Substitutions in a nanobody directed at bacterial cytidine deaminase

The target was a bacterial cytidine deaminase: MLNTQQKQALIEQAIKARDVAYAPYSHYHVGAALLAANGEVFIGCNVENAAFPATICAERTAVVKAVSAGQQDFVAIAIATVDGGSPCGICRQVLNEFAPTLHVIITNDEGEIVLESSLDQLLPYGFGPSHLKTEK

The starting binder was a nanobody (VHH): QVQLQESGGGLVQPGGSLRLSCAASGFTSNNYLMYWVRQAPEKGLEWVSTILSDGGTTYYKDSVKGRFTVSRDNAKNTLYLQMNSLKPEDAAQYYCARLEFDEDFEHYRGQGTQVTVSS

This is the structural model for those sequences.
């Protein structure tokens, strides 16, 4: 678990990531800061699309950036919105693929923690790699 | 003052074992994400292993999984890296590190300890 100083630093990165969000339709700017096991932080912002289902959330943006850089082991994520909105179910599922016990920090745009939890509490009994047979 | 001191490196034959130690002072290491990195000649820093503050969750670079084990002794404020089945490509200067969040997530690290694998 991160200490207070570490959480605050990750939150600040998530808040900063909101500044580059592409949200012309909702005006709801979301930032995410994803901490990998090797100490790297991957920031993401939401990227809306006129075809709304093609929108990519900040959490997924951060995950795909990290995986593309070769990092698949995640420790914590900070998610910043104006009001501290929780990650959607698709984002919870995408995160669960890699880190079922991920430390999740949800904050508003002033850095106040709205919810701090583990992913397995936000997605109880989540479907993941252990439910698929990968034996050869 | 935050300080990390690595020790336990040396010369070992391929297939041999070494146990690296990282003595921490100026902070309680079990409150931090701690990790091992290494640097071989003509290469940048390479992440090796991480242990979370809960002491039970560990991560390893794929090339060392099953051979290396990271652990900590809270009573001694010391981090360990048990390295088994060493290969020539493991030869490097090994550093332990604490993630620093305030300056672009830079690291506090010690002077390092040299691991040499003779082939």
């Amino acid at each position: 678990m991160l200490n207070t100083q570490q959480k605050q630093a990750l939150i600040e990165q998530a808040i900063k990531a909101r500044d580059v969000a592409y949200a012309p339709y909702s005006h709801y700017h979301v930032g995410a800061a994803l901490l990998a096991a090797n100490g790297e932080v991957f920031i993401g912002c939401n990227v809306e699309n006129a075809a709304f289902p093609a929108t990519i959330c900040a959490e997924r943006t951060a995950v795909v950036k990290a995986v593309s850089a070769g990092q698949q082991d995640f420790v914590a994520i900070a998610i910043a919105t104006v009001d501290g909105g929780s990650p959607c179910g698709i984002c919870r599922q995408v995160l669960n693929e890699f880190a079922p016990t991920l430390h999740v920090i949800i904050t508003n745009d002033e850095g106040e923690i709205v919810l701090e939890s583990s992913l397995d509490q936000l997605l109880p009994y989540g479907f993941g790699p252990s439910h698929l047979k990968t034996e050869k | 003052q935050v300080q990390l001191q690595e020790s336990g490196g040396g010369l070992v034959q391929p297939g041999g074992s070494l146990r690296l130690s990282c003595a921490a002072s100026g902070f309680t290491s079990n409150n931090y994400l701690m990790y091992w990195v290494r640097q071989a000649p003509e290469k940048g820093l390479e992440w090796v292993s991480t242990i979370l503050s809960d002491g039970g969750t560990t991560y390893y670079k794929d090339s060392v999984k099953g051979r290396f084990t990271v652990s900590r002794d809270n009573a001694k404020n010391t981090l360990y890296l048990q390295m088994n089945s060493l290969k020539p490509e493991d030869a490097a200067q090994y550093y332990c590190a604490r993630l620093e969040f305030d300056e672009d997530f830079e690291h506090y690290r010690g002077q390092g300890t040299q691991v040499t694998v003779s082939s």

The site comprised the target's N-terminus (M1, L2, N3), the following helix (Q5, Q6, A9, L10, Q13), strand residues L35, G39, E40, V41 and V75, and loop residues A37, N38, D73 and F74. Initially, the binder's CDR3 lay against the helix and nearby strands, while CDR2 and framework residue W47 covered the region around target A37. Residues are numbered sequentially along each chain, without an antibody numbering scheme. Every structure and binding outcome described here was computed rather than measured.

1. The first mutant carried N31D in CDR1, where the asparagine had only grazed target N3 and Q6. The substitution was predicted to be advantageous, and the mutant became the baseline, the best design so far. D31 formed a backbone hydrogen bond with target N3, while binder F105 lost contact with target Q13 and V41. A firmer hold near the start of the helix may have outweighed the lost packing.

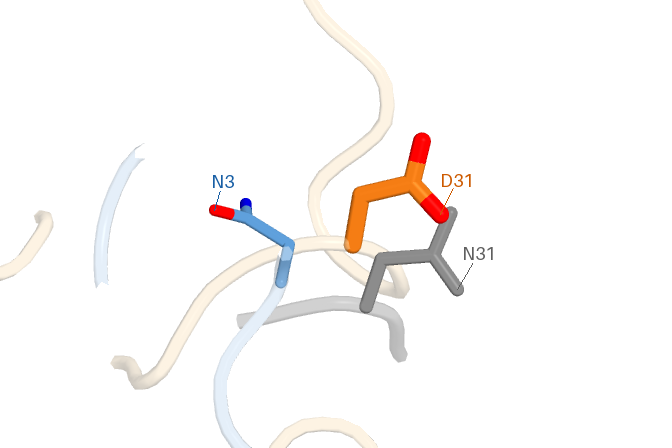
N31D beside target N3, with the old side chain in gray, the new one in orange and the target in blue. Each close-up shows one of several predicted models, with close polar atoms joined by dashes; a bond that most other predictions lack is treated as absent in the text.

2. H107N replaced a CDR3 histidine that had no consistent contact with the target. It was predicted to be tolerated, and the baseline was kept. The asparagine likewise found no steady partner, which probably explains the lack of effect.

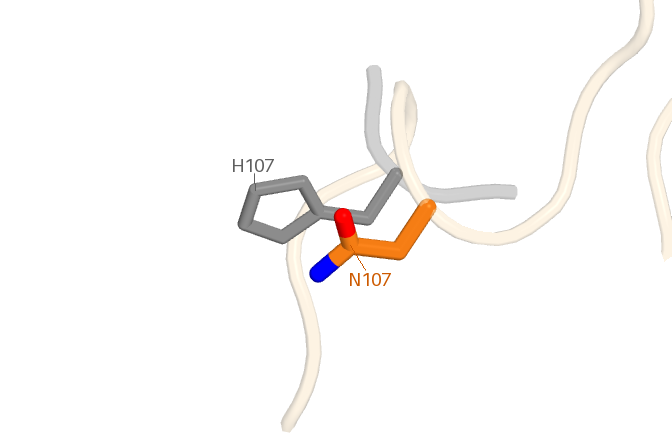
H107N, with no target residue near enough to be drawn.

3. In D54I/L99Y/F101W, binder D54 had brushed target M1, L99 had rested on target G39, and F101 had lain against target Q6, A9 and L35. The combination was predicted to be severely damaging and was discarded. The binder could not be placed reliably, so its new contacts were unknown. Two enlarged CDR3 side chains may have crowded the interface, although no single substitution could be blamed.

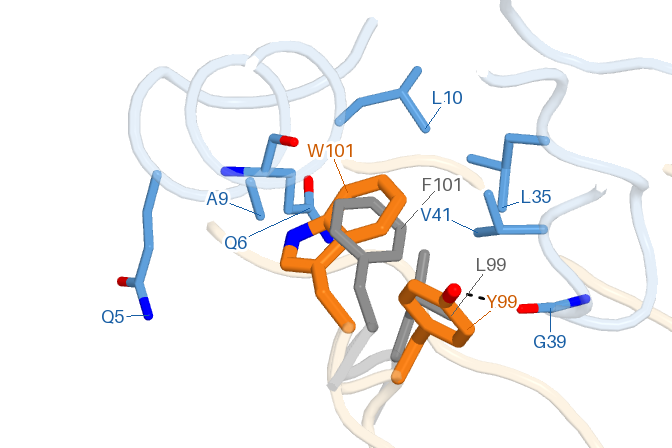
F101W and L99Y among target residues including Q6, A9, L35 and G39.

4. Y32S/Y59N/F101Q exchanged three aromatic residues for smaller polar ones. Y32 had lightly touched target N3, Q5 and Q6, Y59 had covered target A37, D73 and V75, and F101 had met target Q6, A9 and L35. Predicted to be strongly damaging, the set was not retained. No dependable binding arrangement emerged, plausibly because the new side chains lacked the broad packing surfaces of the rings.

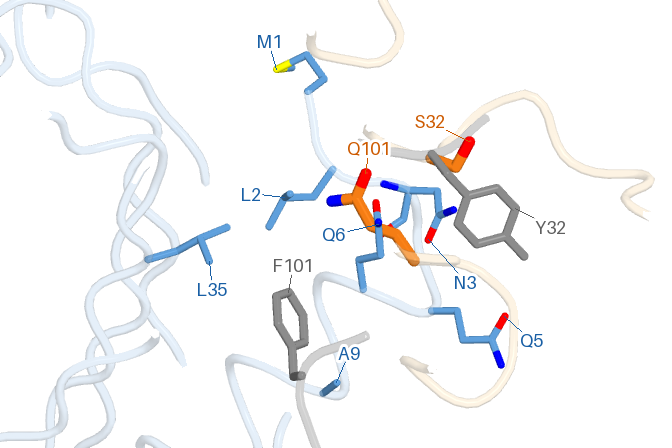
F101Q and Y32S, overlaid on the earlier design's pose, near target N3, Q5, Q6, A9 and L35.

5. L52I altered the CDR2 leucine that sat against target V75. The prediction was that it would be tolerated, leaving the baseline unchanged. Isoleucine kept the V75 contact, as might be expected of an equally large hydrophobic residue.

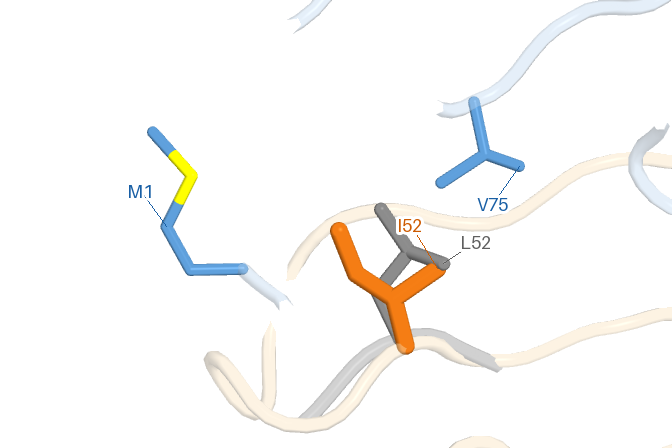
L52I with target M1 and V75.

6. Y32H/Y35N/D54Q changed three residues with only glancing contacts: Y32 with target N3, Q5 and Q6, Y35 with target N38, and D54 with target M1. Together they were predicted to be severely damaging, and the baseline stood. The mutant had no credible bound position, a result those slight contacts did not explain.

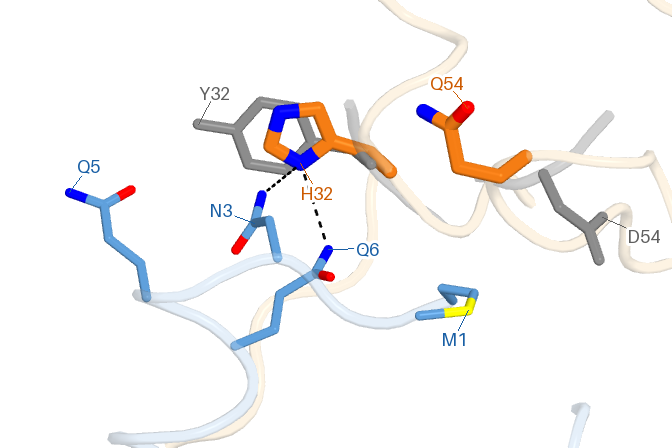
Y32H and D54Q near target M1, N3, Q5 and Q6.

7. Y59W enlarged the CDR2 ring lying over target A37, D73 and V75. Tryptophan was predicted to be tolerated but was not carried forward. It met the same three residues, although binder L52 lost its contact with target V75. This patch apparently accepted either aromatic face without rewarding extra bulk.

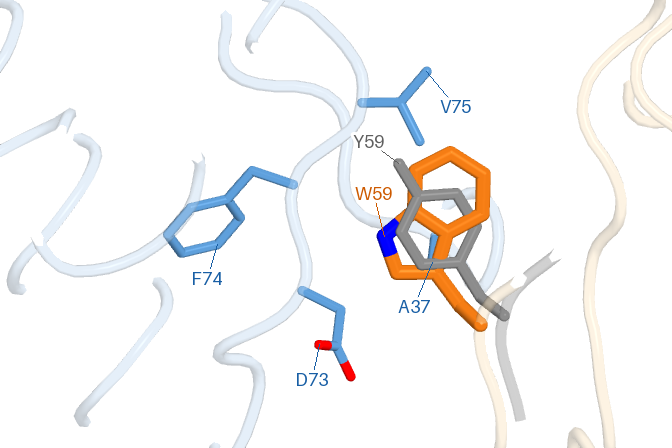
Y59W beside target A37, D73, F74 and V75.

8. L52V shortened the leucine in contact with target V75. This substitution was predicted to be tolerated, and the baseline remained. V52 leaned on target M1 instead, and binder Y35 settled against target N38. The gains and the loss may have roughly cancelled.

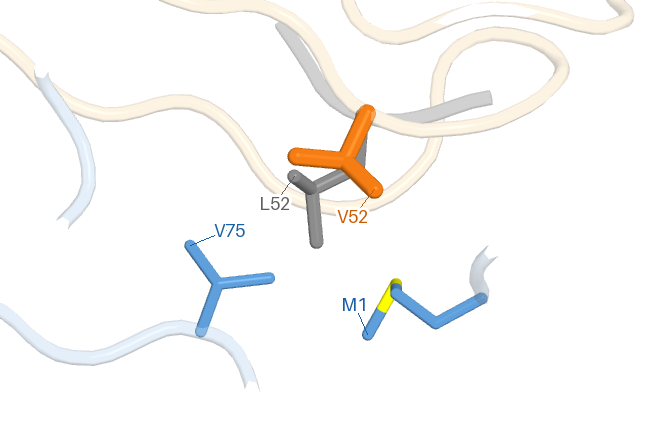
L52V with target M1 and V75.

9. Y59K put lysine in place of the tyrosine spanning target A37, D73 and V75. The effect was predicted to be severely damaging, so the tyrosine stayed. No trustworthy complex was obtained. Although lysine might in principle pair with target D73, a flexible charged chain probably could not replace a ring against the nonpolar A37 and V75.

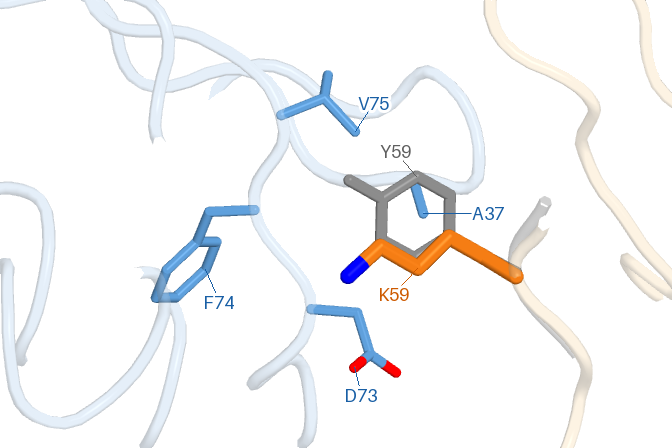
Y59K beside target A37, D73, F74 and V75.

10. F101Y added a hydroxyl to the CDR3 ring seated against target Q6, A9 and L35. It was predicted to be damaging and was dropped. The binder's position became uncertain. One inference is that this largely nonpolar spot offered the hydroxyl neither room nor a hydrogen-bonding partner.

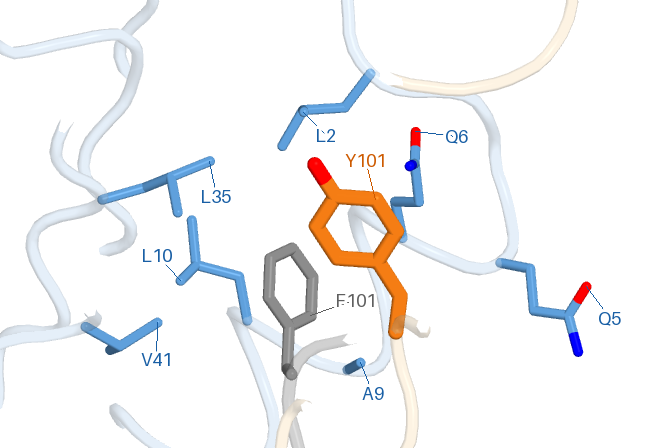
F101Y, overlaid on the earlier design's pose, among target residues including Q6, A9 and L35.

11. Y32D/L52T/T57S spanned CDR1 and CDR2. Y32 had skimmed target N3, Q5 and Q6, L52 had rested on target V75, and T57 had lacked a steady partner. The combination was predicted to be advantageous and joined N31D in the baseline. The binder shifted, with D32 making a backbone hydrogen bond to target Q6, and both T52 and S57 hydrogen bonding to the backbone of target M1. Binder D31 exchanged its backbone bond to target N3 for another hydrogen bond to that residue, and binder Y35 and W47 gained contacts with target N38 and D73, respectively. Binder S53 lost its bond to target M1, and Y59 left target D73. Small hydroxyl-bearing residues may have suited the accessible N-terminal backbone, but the three contributions could not be separated.

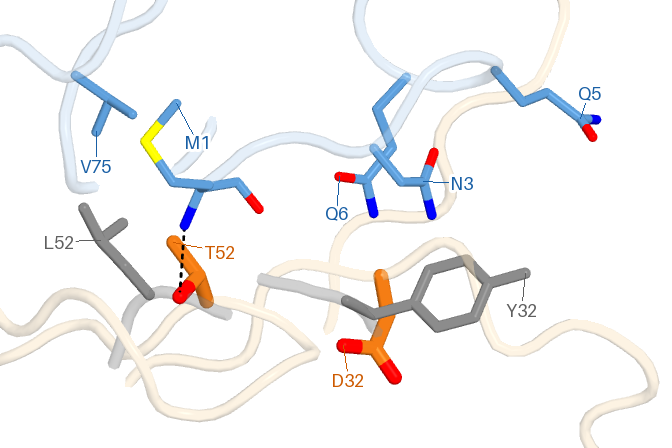
L52T and Y32D with target M1, N3, Q5, Q6 and V75.

12. D54E lengthened a CDR2 aspartate that, in the new baseline, was hydrogen bonded to the backbone of target M1. Glutamate was predicted to be advantageous and was carried forward. E54 itself had no stable target contact, and binder F101 lost a contact with target L2. However, D31 regained its backbone hydrogen bond to target N3, while T52 gained packing with target L2 and a backbone hydrogen bond to target Q6. The benefit therefore seemed indirect: releasing one bond may have let nearby residues fit more closely.

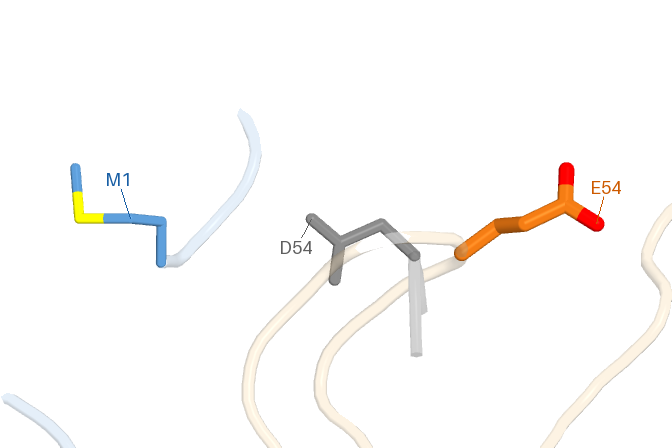
D54E near target M1.

13. In S53N/S57M/F101T, S53 had grazed target M1, N3 and Q6, S57 had bonded to the target M1 backbone, and F101 had pressed against target Q6, A9 and L35. The mutant was predicted to be strongly damaging and was set aside. In a shifted pose, binder N53, M57 and T101 only brushed target M1, T101 and A9, respectively, and D31 lost its hydrogen bonds to target N3 and Q6. New packing by binder L33 (with target L2) and Y59 (with target A37 and D73) apparently did not compensate. Removing the ring at 101 and the hydroxyl at 57 could both have contributed.

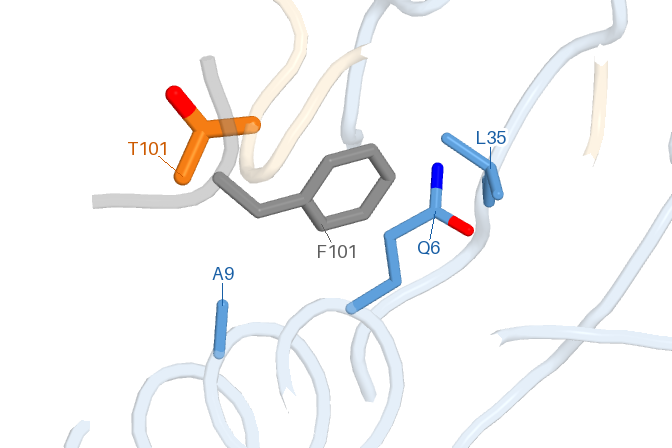
F101T with target Q6, A9 and L35.

14. S29Q/T52N/Y59I replaced S29, which had faintly touched target Q5, T52, which had engaged target M1, L2 and Q6, and Y59, which had lain on target V75. These substitutions were predicted to be damaging and were not kept. Q29 had no steady contact, N52 merely rested against target M1, and I59 met target M1 and A37. Binder D31 and W47 gained hydrogen bonds to target Q6 and the A37 backbone, respectively, and binder L33 reached target M1. Yet D31 lost its backbone bonds to target N3 and Q6, and S57 its bond to target M1, suggesting that disruption of this network outweighed the gains.

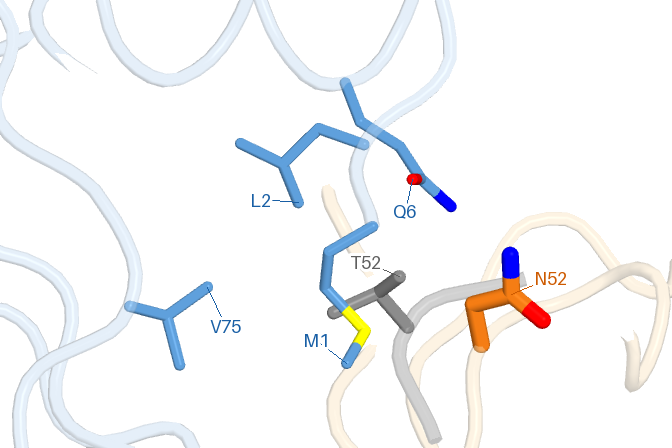
T52N with target M1, L2, Q6 and V75.

15. Y35R/G56I/Y59R replaced the tyrosines lying against target N38 and V75, along with a glycine that scarcely reached target M1. The result was predicted to be severely damaging, and the baseline was retained. The complex could not be modelled with confidence. Poor packing by a charged residue at 59 would be consistent with Y59K, although either accompanying substitution might also have mattered.

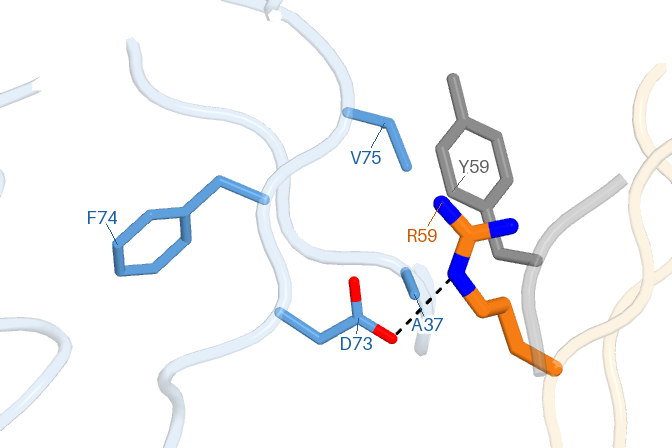
Y59R beside target A37, D73, F74 and V75.

The best design overall was mutant 12, carrying N31D/Y32D/L52T/D54E/T57S: QVQLQESGGGLVQPGGSLRLSCAASGFTSNDDLMYWVRQAPEKGLEWVSTITSEGGSTYYKDSVKGRFTVSRDNAKNTLYLQMNSLKPEDAAQYYCARLEFDEDFEHYRGQGTQVTVSS

Relative to the start, these substitutions were predicted to be highly advantageous, although the modelled interface carried only moderate confidence.

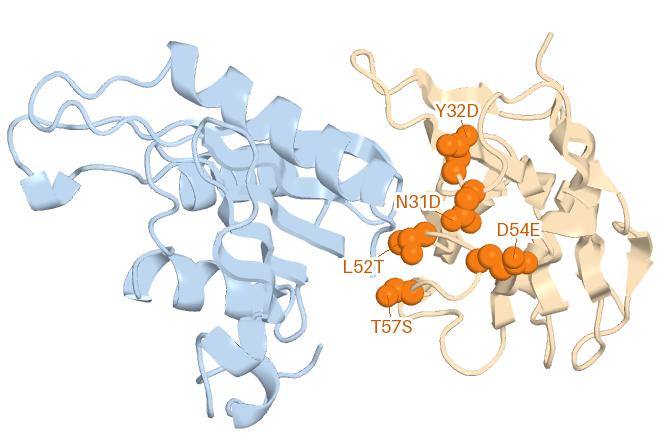
The final complex, with the target in pale blue, the binder in pale orange and side chains that differ from the start as orange spheres.

The predictions favored a binder that combined hydrogen bonds at the target's N-terminal end with aromatic packing alongside. Binder D31, T52 and S57 supplied the bonds to target M1, N3 and Q6. Aspartate at 31 and glutamate at 54 were each favored individually, the latter without a steady contact of its own, whereas D32, T52 and S57 were supported only as a set. Phenylalanine was preferred at binder position 101, against target Q6, A9 and L35, and tyrosine or tryptophan at 59, against target V75. Binder Y35, W47 and T50 covered the target's A37–N38 loop, L99 and H107 met target G39, and F105 met target A9, Q13 and V41, although side-chain preferences there remained largely untested. The predictions argued against lysine at 59 and even an added hydroxyl at 101, and disfavored every combination that replaced the ring at 35, 59 or 101 with a nonaromatic side chain.